# Antibody variants against an actinomycete SRPBCC family protein

The target is an SRPBCC family protein from Actinomycetota: MATASTTTEIAADPAAVWAVMADPAKMSDWVSIHQGFVGEPPAAFEQGTTFTQRVSIMGMPADVAWTLSELTPGGGSTMSGNGPMGIGVTNTYVLTPSGAGTSVTWTMTFSGGMVMAVGGQIEAQVSAAQRTSLDALKKIVEG

The starting antibody Fv, numbered sequentially along each chain, is: VH: QVQLVQSGAEVKKPGASVKVSCKASGYTNTYDIIHWVRQAPGQGLEWMGEILLFGGFINYNEKFKSRVTMTRDTSTSTVYMELSSLRSEDTAVYYCARLSEHGAMDLWGQGTTVTVSS VL: DIQMTQSPSSLSASVGDRVTITCRASQGIDDYLAWYQQKPGKAPKLLIYSASSLQTGVPSRFSGSGSGTDFTFTISSLQPEDIATYYCQQFYKLPYTFGQGTKLEIK

All structures here are computed, and so is every verdict on whether a swap strengthens, weakens or preserves binding; nothing is measured.

## Heavy-chain L99G with light-chain Y32I

Heavy-chain L99G with light-chain Y32I appears, in the model, severely detrimental to binding. In the starting design, our first baseline, L99 in CDR-H3 rests against target M114, and Y32 in CDR-L1 against target M116. The variant cannot be placed reliably on the target. Glycine removes one hydrophobic surface and isoleucine shrinks the other, so both methionines probably lose cover, though either swap could be responsible.

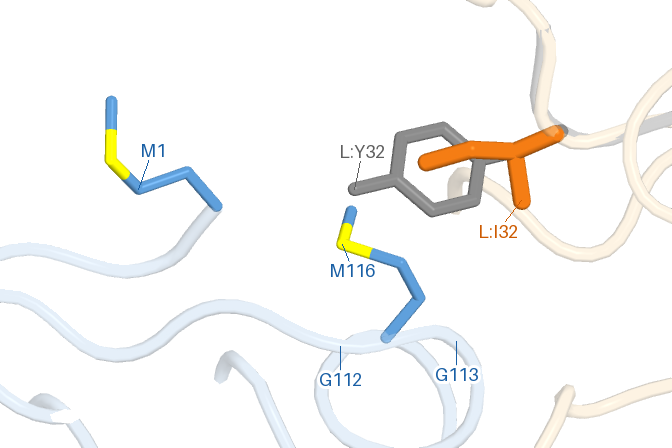
Light-chain Y32I, overlaid on the earlier pose near target G112, G113 and M116, with the old side chain gray, the new one orange and target residues blue. Dashes in these pictures mark polar contacts in a single prediction; some don't hold up in repeat predictions, and the text doesn't count them.

## Heavy-chain G103Y

Here heavy-chain G103Y is examined. Predicted binding is greatly diminished by it. G103 in CDR-H3 only grazes target G113 and M114, and with tyrosine there is no trustworthy pose. I suspect the ring has no room so close to the target helix, or that the loop needs glycine's backbone freedom.

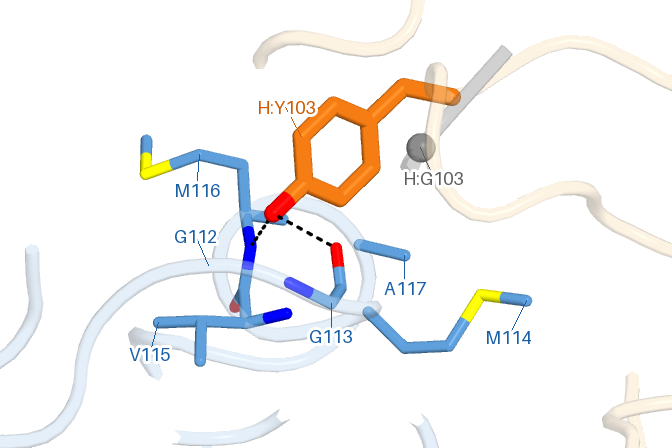
Heavy-chain G103Y beside target residues G112 through A117.

## Heavy-chain S100I with light-chain Y92R

Computed for heavy-chain S100I with light-chain Y92R: much weaker binding. S100 has only a glancing contact with target M114, while Y92 in CDR-L3 lies against target M116. The variant finds no convincing placement. Arginine may bring an unwelcome charge to a greasy patch, or branched isoleucine may distort CDR-H3; the pair cannot tell us which.

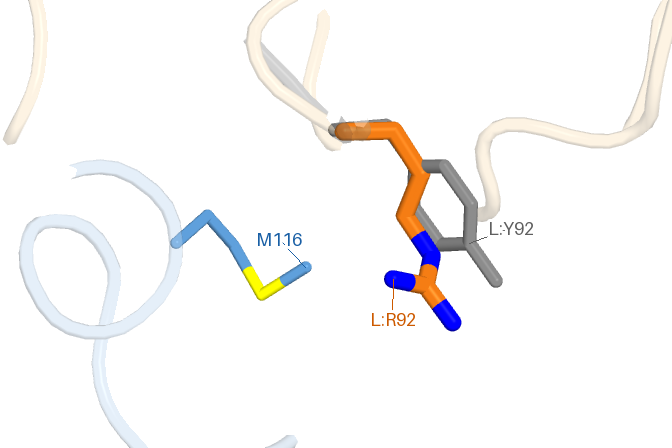
Light-chain Y92R, overlaid on the earlier pose beside target M116.

## Heavy-chain Y31W

Heavy-chain Y31W appears beneficial to predicted binding. Y31 in CDR-H1 contacts target M60, P84 and M85 and hydrogen-bonds to the backbone of target P61. Tryptophan keeps all of this and also reaches target I57, M58 and A62. The broader indole seems to fill this hydrophobic patch better while still offering a hydrogen-bond donor. The gain comes despite the loss of a backbone hydrogen bond between heavy-chain E101 and target M114. This variant becomes the baseline.

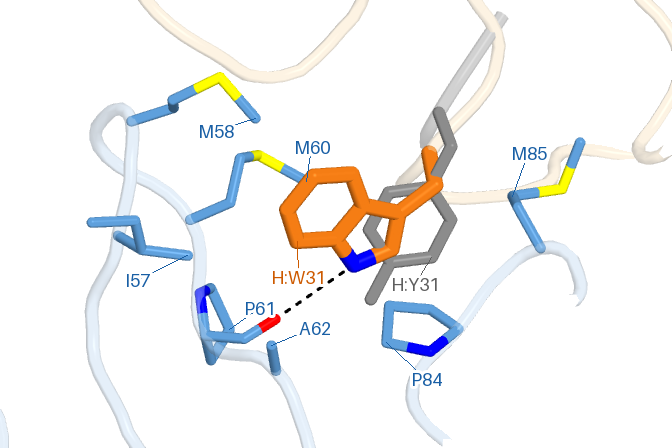
Heavy-chain Y31W among target I57, M58, M60, P61, A62, P84 and M85.

## Heavy-chain E101M with light-chain Y92P

Here heavy-chain E101M and light-chain Y92P are examined together. Modelled binding is sharply diminished by them. In the baseline, E101 leans on target M85, and Y92 now just brushes target M116. The variant has no dependable pose. Methionine looks a reasonable neighbour for M85, but it removes a charge, and proline constrains the CDR-L3 backbone. Either might upset a loop, so the Y31W baseline stays.

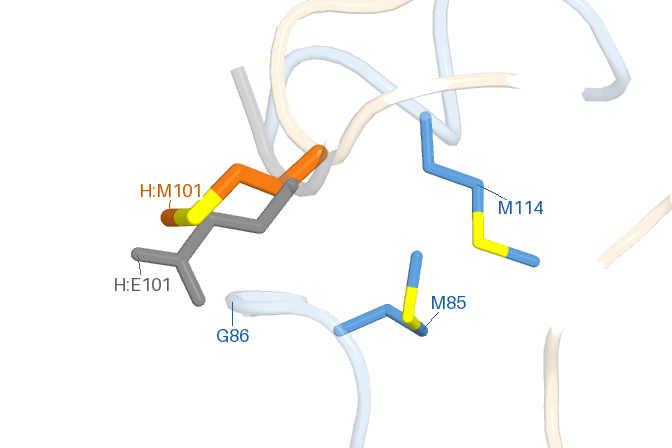
Heavy-chain E101M near target M85, G86 and M114.

## Light-chain F91H

Computed for light-chain F91H: essentially unaltered binding. F91 in CDR-L3 skims target G113 and M116, and histidine retains only the faint contact with M116. A smaller, more polar ring seems tolerable where so little is touched. The swap is not kept at this point.

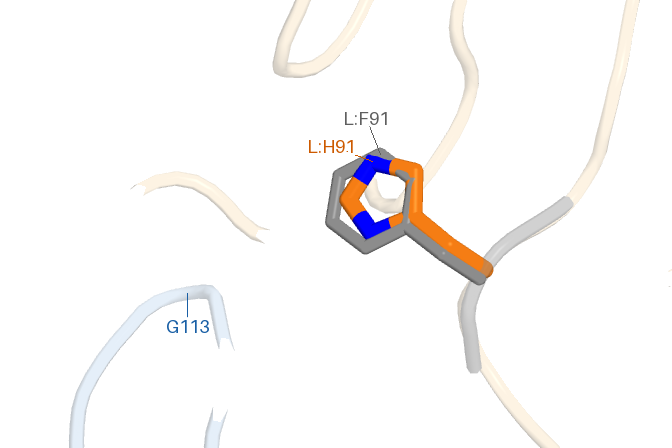
Light-chain F91H near target G113.

## Heavy-chain F54G and F57Y

Heavy-chain F54G with F57Y appears inconsequential for predicted binding. Both sit in CDR-H2. Removing the F54 ring leaves only a trace of its contact with target M60. Y57 keeps the phenylalanine's contacts with target M58, V118 and Q121 and adds a hydrogen bond to the backbone of target A117. A loss and a gain may cancel, or both may be minor. The baseline is unchanged.

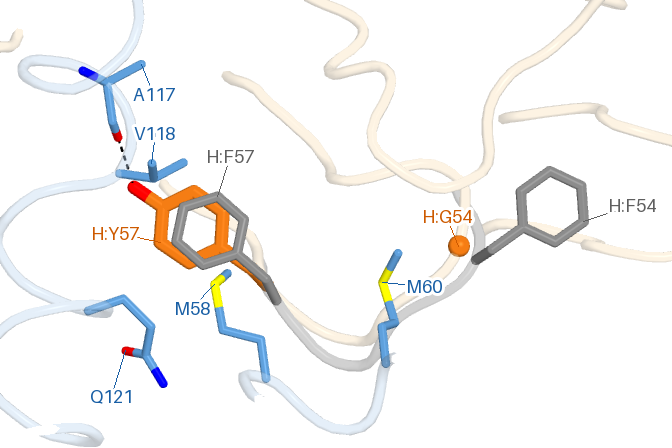
Heavy-chain F57Y and F54G with target M58, M60, A117, V118 and Q121.

## Heavy-chain G55S with light-chain Y96F

Here heavy-chain G55S and light-chain Y96F are examined. Predicted binding is enhanced by the pair. G55 hardly reaches target M58 and M60, whereas serine settles against M60 as heavy-chain F54 draws away from it. In CDR-L3, F96 sits against target A117 just as the tyrosine does. The tyrosine's hydrogen bond to the A117 backbone, present at the start, is already absent in the baseline, so its hydroxyl may be expendable. The backbone bond from heavy-chain E101 to target M114 also returns. Neither swap can claim the gain alone, and both enter the baseline.

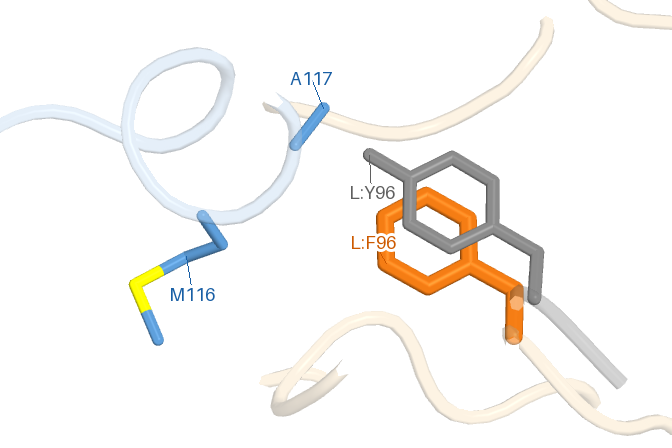
Light-chain Y96F beside target M116 and A117.

## Heavy-chain I58H and N59V

Computed for heavy-chain I58H with N59V: weaker binding. In CDR-H2, I58 grazes target Q121 and N59 hydrogen-bonds to it; neither replacement holds a lasting contact. Heavy-chain E50 also leaves target A117. Heavy-chain F54 gains contact with target M60 and P61, and heavy-chain E101 gains a backbone bond to target G113, but apparently these do not compensate. Valine cannot replace the asparagine's amide, which may be part of the cost. Both swaps are dropped.

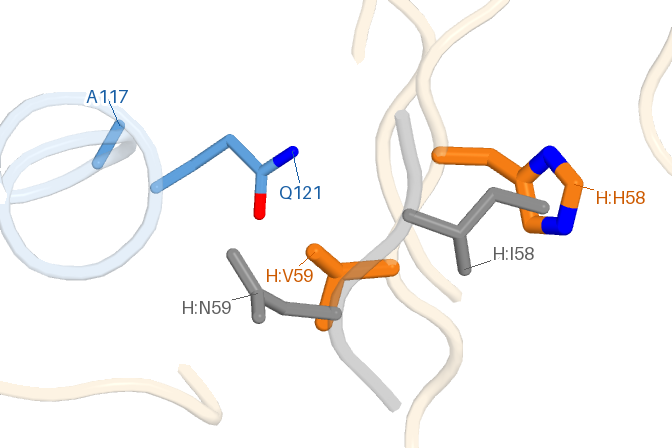
Heavy-chain N59V and I58H near target A117 and Q121.

## Heavy-chain N29A

Heavy-chain N29A appears detrimental to binding in the prediction. N29 in CDR-H1 makes only marginal contact with target M85, and alanine makes no consistent contact. The telling changes are indirect: heavy-chain W31 loses its bond to the target P61 backbone, and heavy-chain S55 loses target M60, while heavy-chain F54 moves onto target G59 and M60. A polar side chain at 29 may help hold the loop that presents W31. The baseline keeps asparagine.

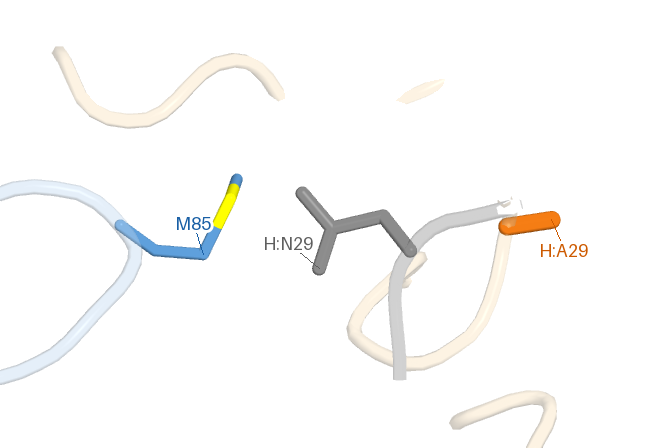
Heavy-chain N29A near target M85.

## Heavy-chain S55T and G103T

Here heavy-chain S55T and G103T are examined. Computed binding is drastically diminished by them. The baseline has S55 against target M60 and G103 skirting target G113 and M114; the variant yields no credible complex. Given G103Y, I suspect position 103, although threonine's extra methyl at 55 is not tested separately. Neither is kept.

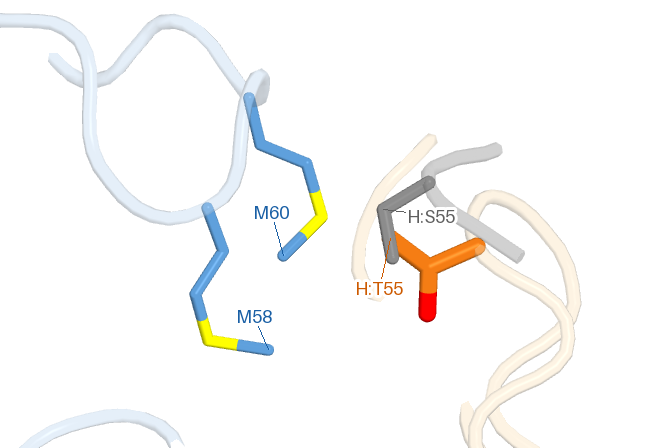
Heavy-chain S55T beside target M58 and M60.

## Heavy-chain F54G with light-chain F91H

Computed for heavy-chain F54G with light-chain F91H: tighter binding. Position 54 only brushes target M60, before and after. H91 keeps a light touch on target M116 and loses the one on G113. The new contact is elsewhere, between heavy-chain L52 and target M58, so perhaps CDR-H2 settles better without the F54 ring. The contacts explain little more than that. Both swaps featured in neutral variants before heavy-chain S55 and light-chain F96 arrived, so the benefit may depend on that background or on their pairing. Both join the baseline.

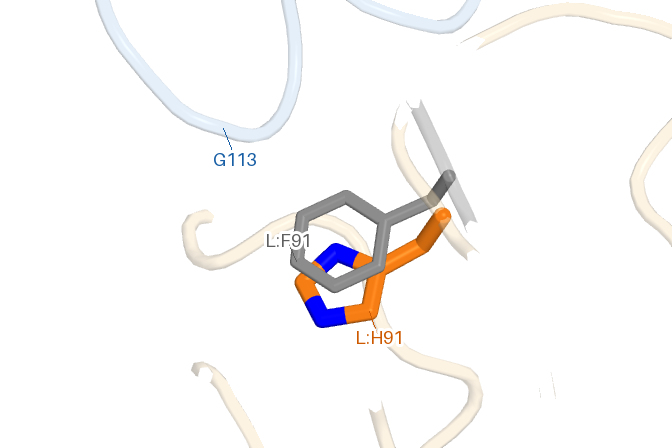
Light-chain F91H near target G113.

## Heavy-chain L99W

Heavy-chain L99W appears strongly detrimental to modelled binding. Locally it looks attractive: tryptophan keeps leucine's contact with target M114, adds target A117 and hydrogen-bonds to the target G113 backbone, while light-chain H91 closes on target M116. But the bonds from heavy-chain N59 to target Q121 and from heavy-chain E101 to the target M114 backbone disappear, as does light-chain Y92's contact with M116. The bulky ring probably shifts the target helix out of register with the other loops. Leucine stays.

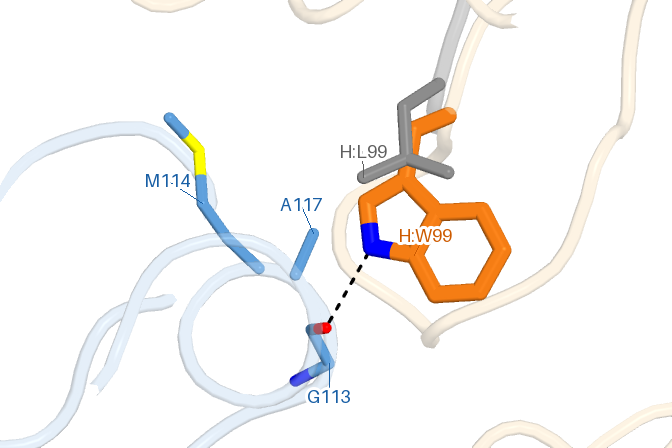
Heavy-chain L99W with target G113, M114 and A117.

## Heavy-chain G103R

Here heavy-chain G103R is examined. Expected binding is severely diminished by it. Glycine's slight contact with target G113 and M114 gives way to a complex that cannot be modelled with confidence. Aromatic, small polar and charged replacements have now all featured in much poorer variants, which points to space or backbone geometry more than to a particular chemistry. Glycine stays.

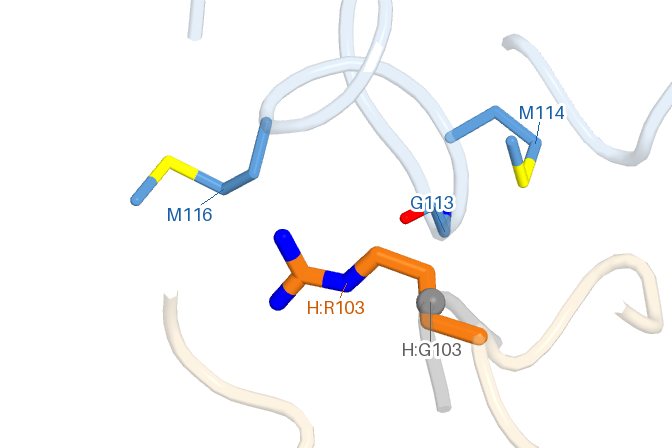
Heavy-chain G103R near target G113, M114 and M116.

## Heavy-chain N29S and F57Y

Heavy-chain N29S with F57Y appears to make little difference to predicted binding. Serine gives up the faint contact with target M85. Y57 lies against target Q121 as F57 does, this time without the bond to A117. Heavy-chain N59 loses its hydrogen bond to Q121 at no evident net cost, so that bond alone is probably not decisive. Serine may preserve a polar role that alanine cannot, though F57Y could be masking a loss. The baseline stands.

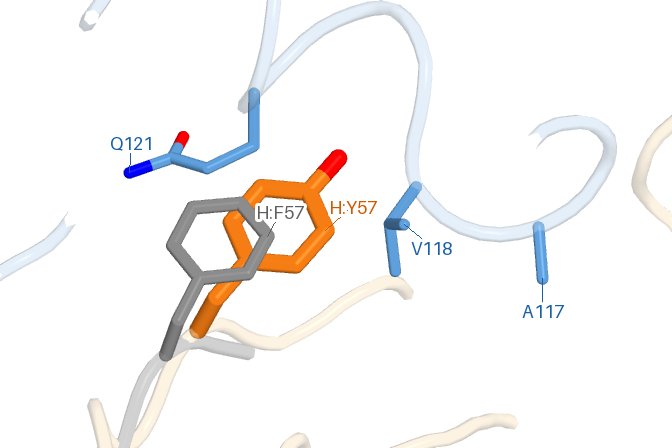
Heavy-chain F57Y near target A117, V118 and Q121.

## The resulting design

The best design carries heavy-chain Y31W, F54G and G55S and light-chain F91H and Y96F. It is predicted to bind far better than the start, with moderate confidence in the modelled interface.

Its sequence is: VH: QVQLVQSGAEVKKPGASVKVSCKASGYTNTWDIIHWVRQAPGQGLEWMGEILLGSGFINYNEKFKSRVTMTRDTSTSTVYMELSSLRSEDTAVYYCARLSEHGAMDLWGQGTTVTVSS VL: DIQMTQSPSSLSASVGDRVTITCRASQGIDDYLAWYQQKPGKAPKLLIYSASSLQTGVPSRFSGSGSGTDFTFTISSLQPEDIATYYCQQHYKLPFTFGQGTKLEIK

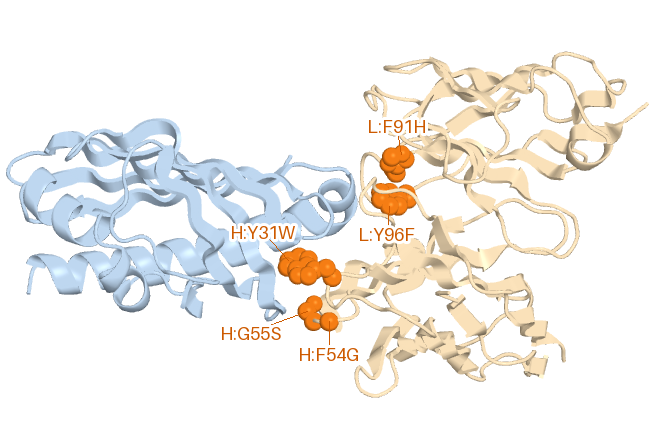
The whole final complex, with the target pale blue, the binder pale orange and the side chains that differ from the start as orange spheres.

## What this target wants

The predictions favor hydrophobic cover for a methionine-rich surface, fitted closely in size. The clearest preference is tryptophan at heavy-chain 31, spanning target I57, M58, M60, A62, P84 and M114 and bonding to the P61 backbone. Beside it, heavy-chain L52 covers target M58 and M60, and the best combination has small residues at heavy-chain 54 and 55.

Along the target helix, the models favor medium aliphatic side chains on M114, namely heavy-chain I33 and L99, with heavy-chain E101 bonding to its backbone and resting on target M85. Light-chain Y32 and Y92 give aromatic cover to target M116, while light-chain L94 and F96 and heavy-chain E50 meet target A117. Target Q121 takes an aromatic ring at heavy-chain 57 and a polar partner at heavy-chain 59.

The predictions argue against replacing heavy-chain G103, putting tryptophan at heavy-chain 99 or trimming heavy-chain N29 to alanine. Glycine at heavy-chain 99 and the loss of either light-chain tyrosine on M116 also look risky, although these come only from paired swaps. Added contacts seem to help only when the surrounding loops can stay seated on the target.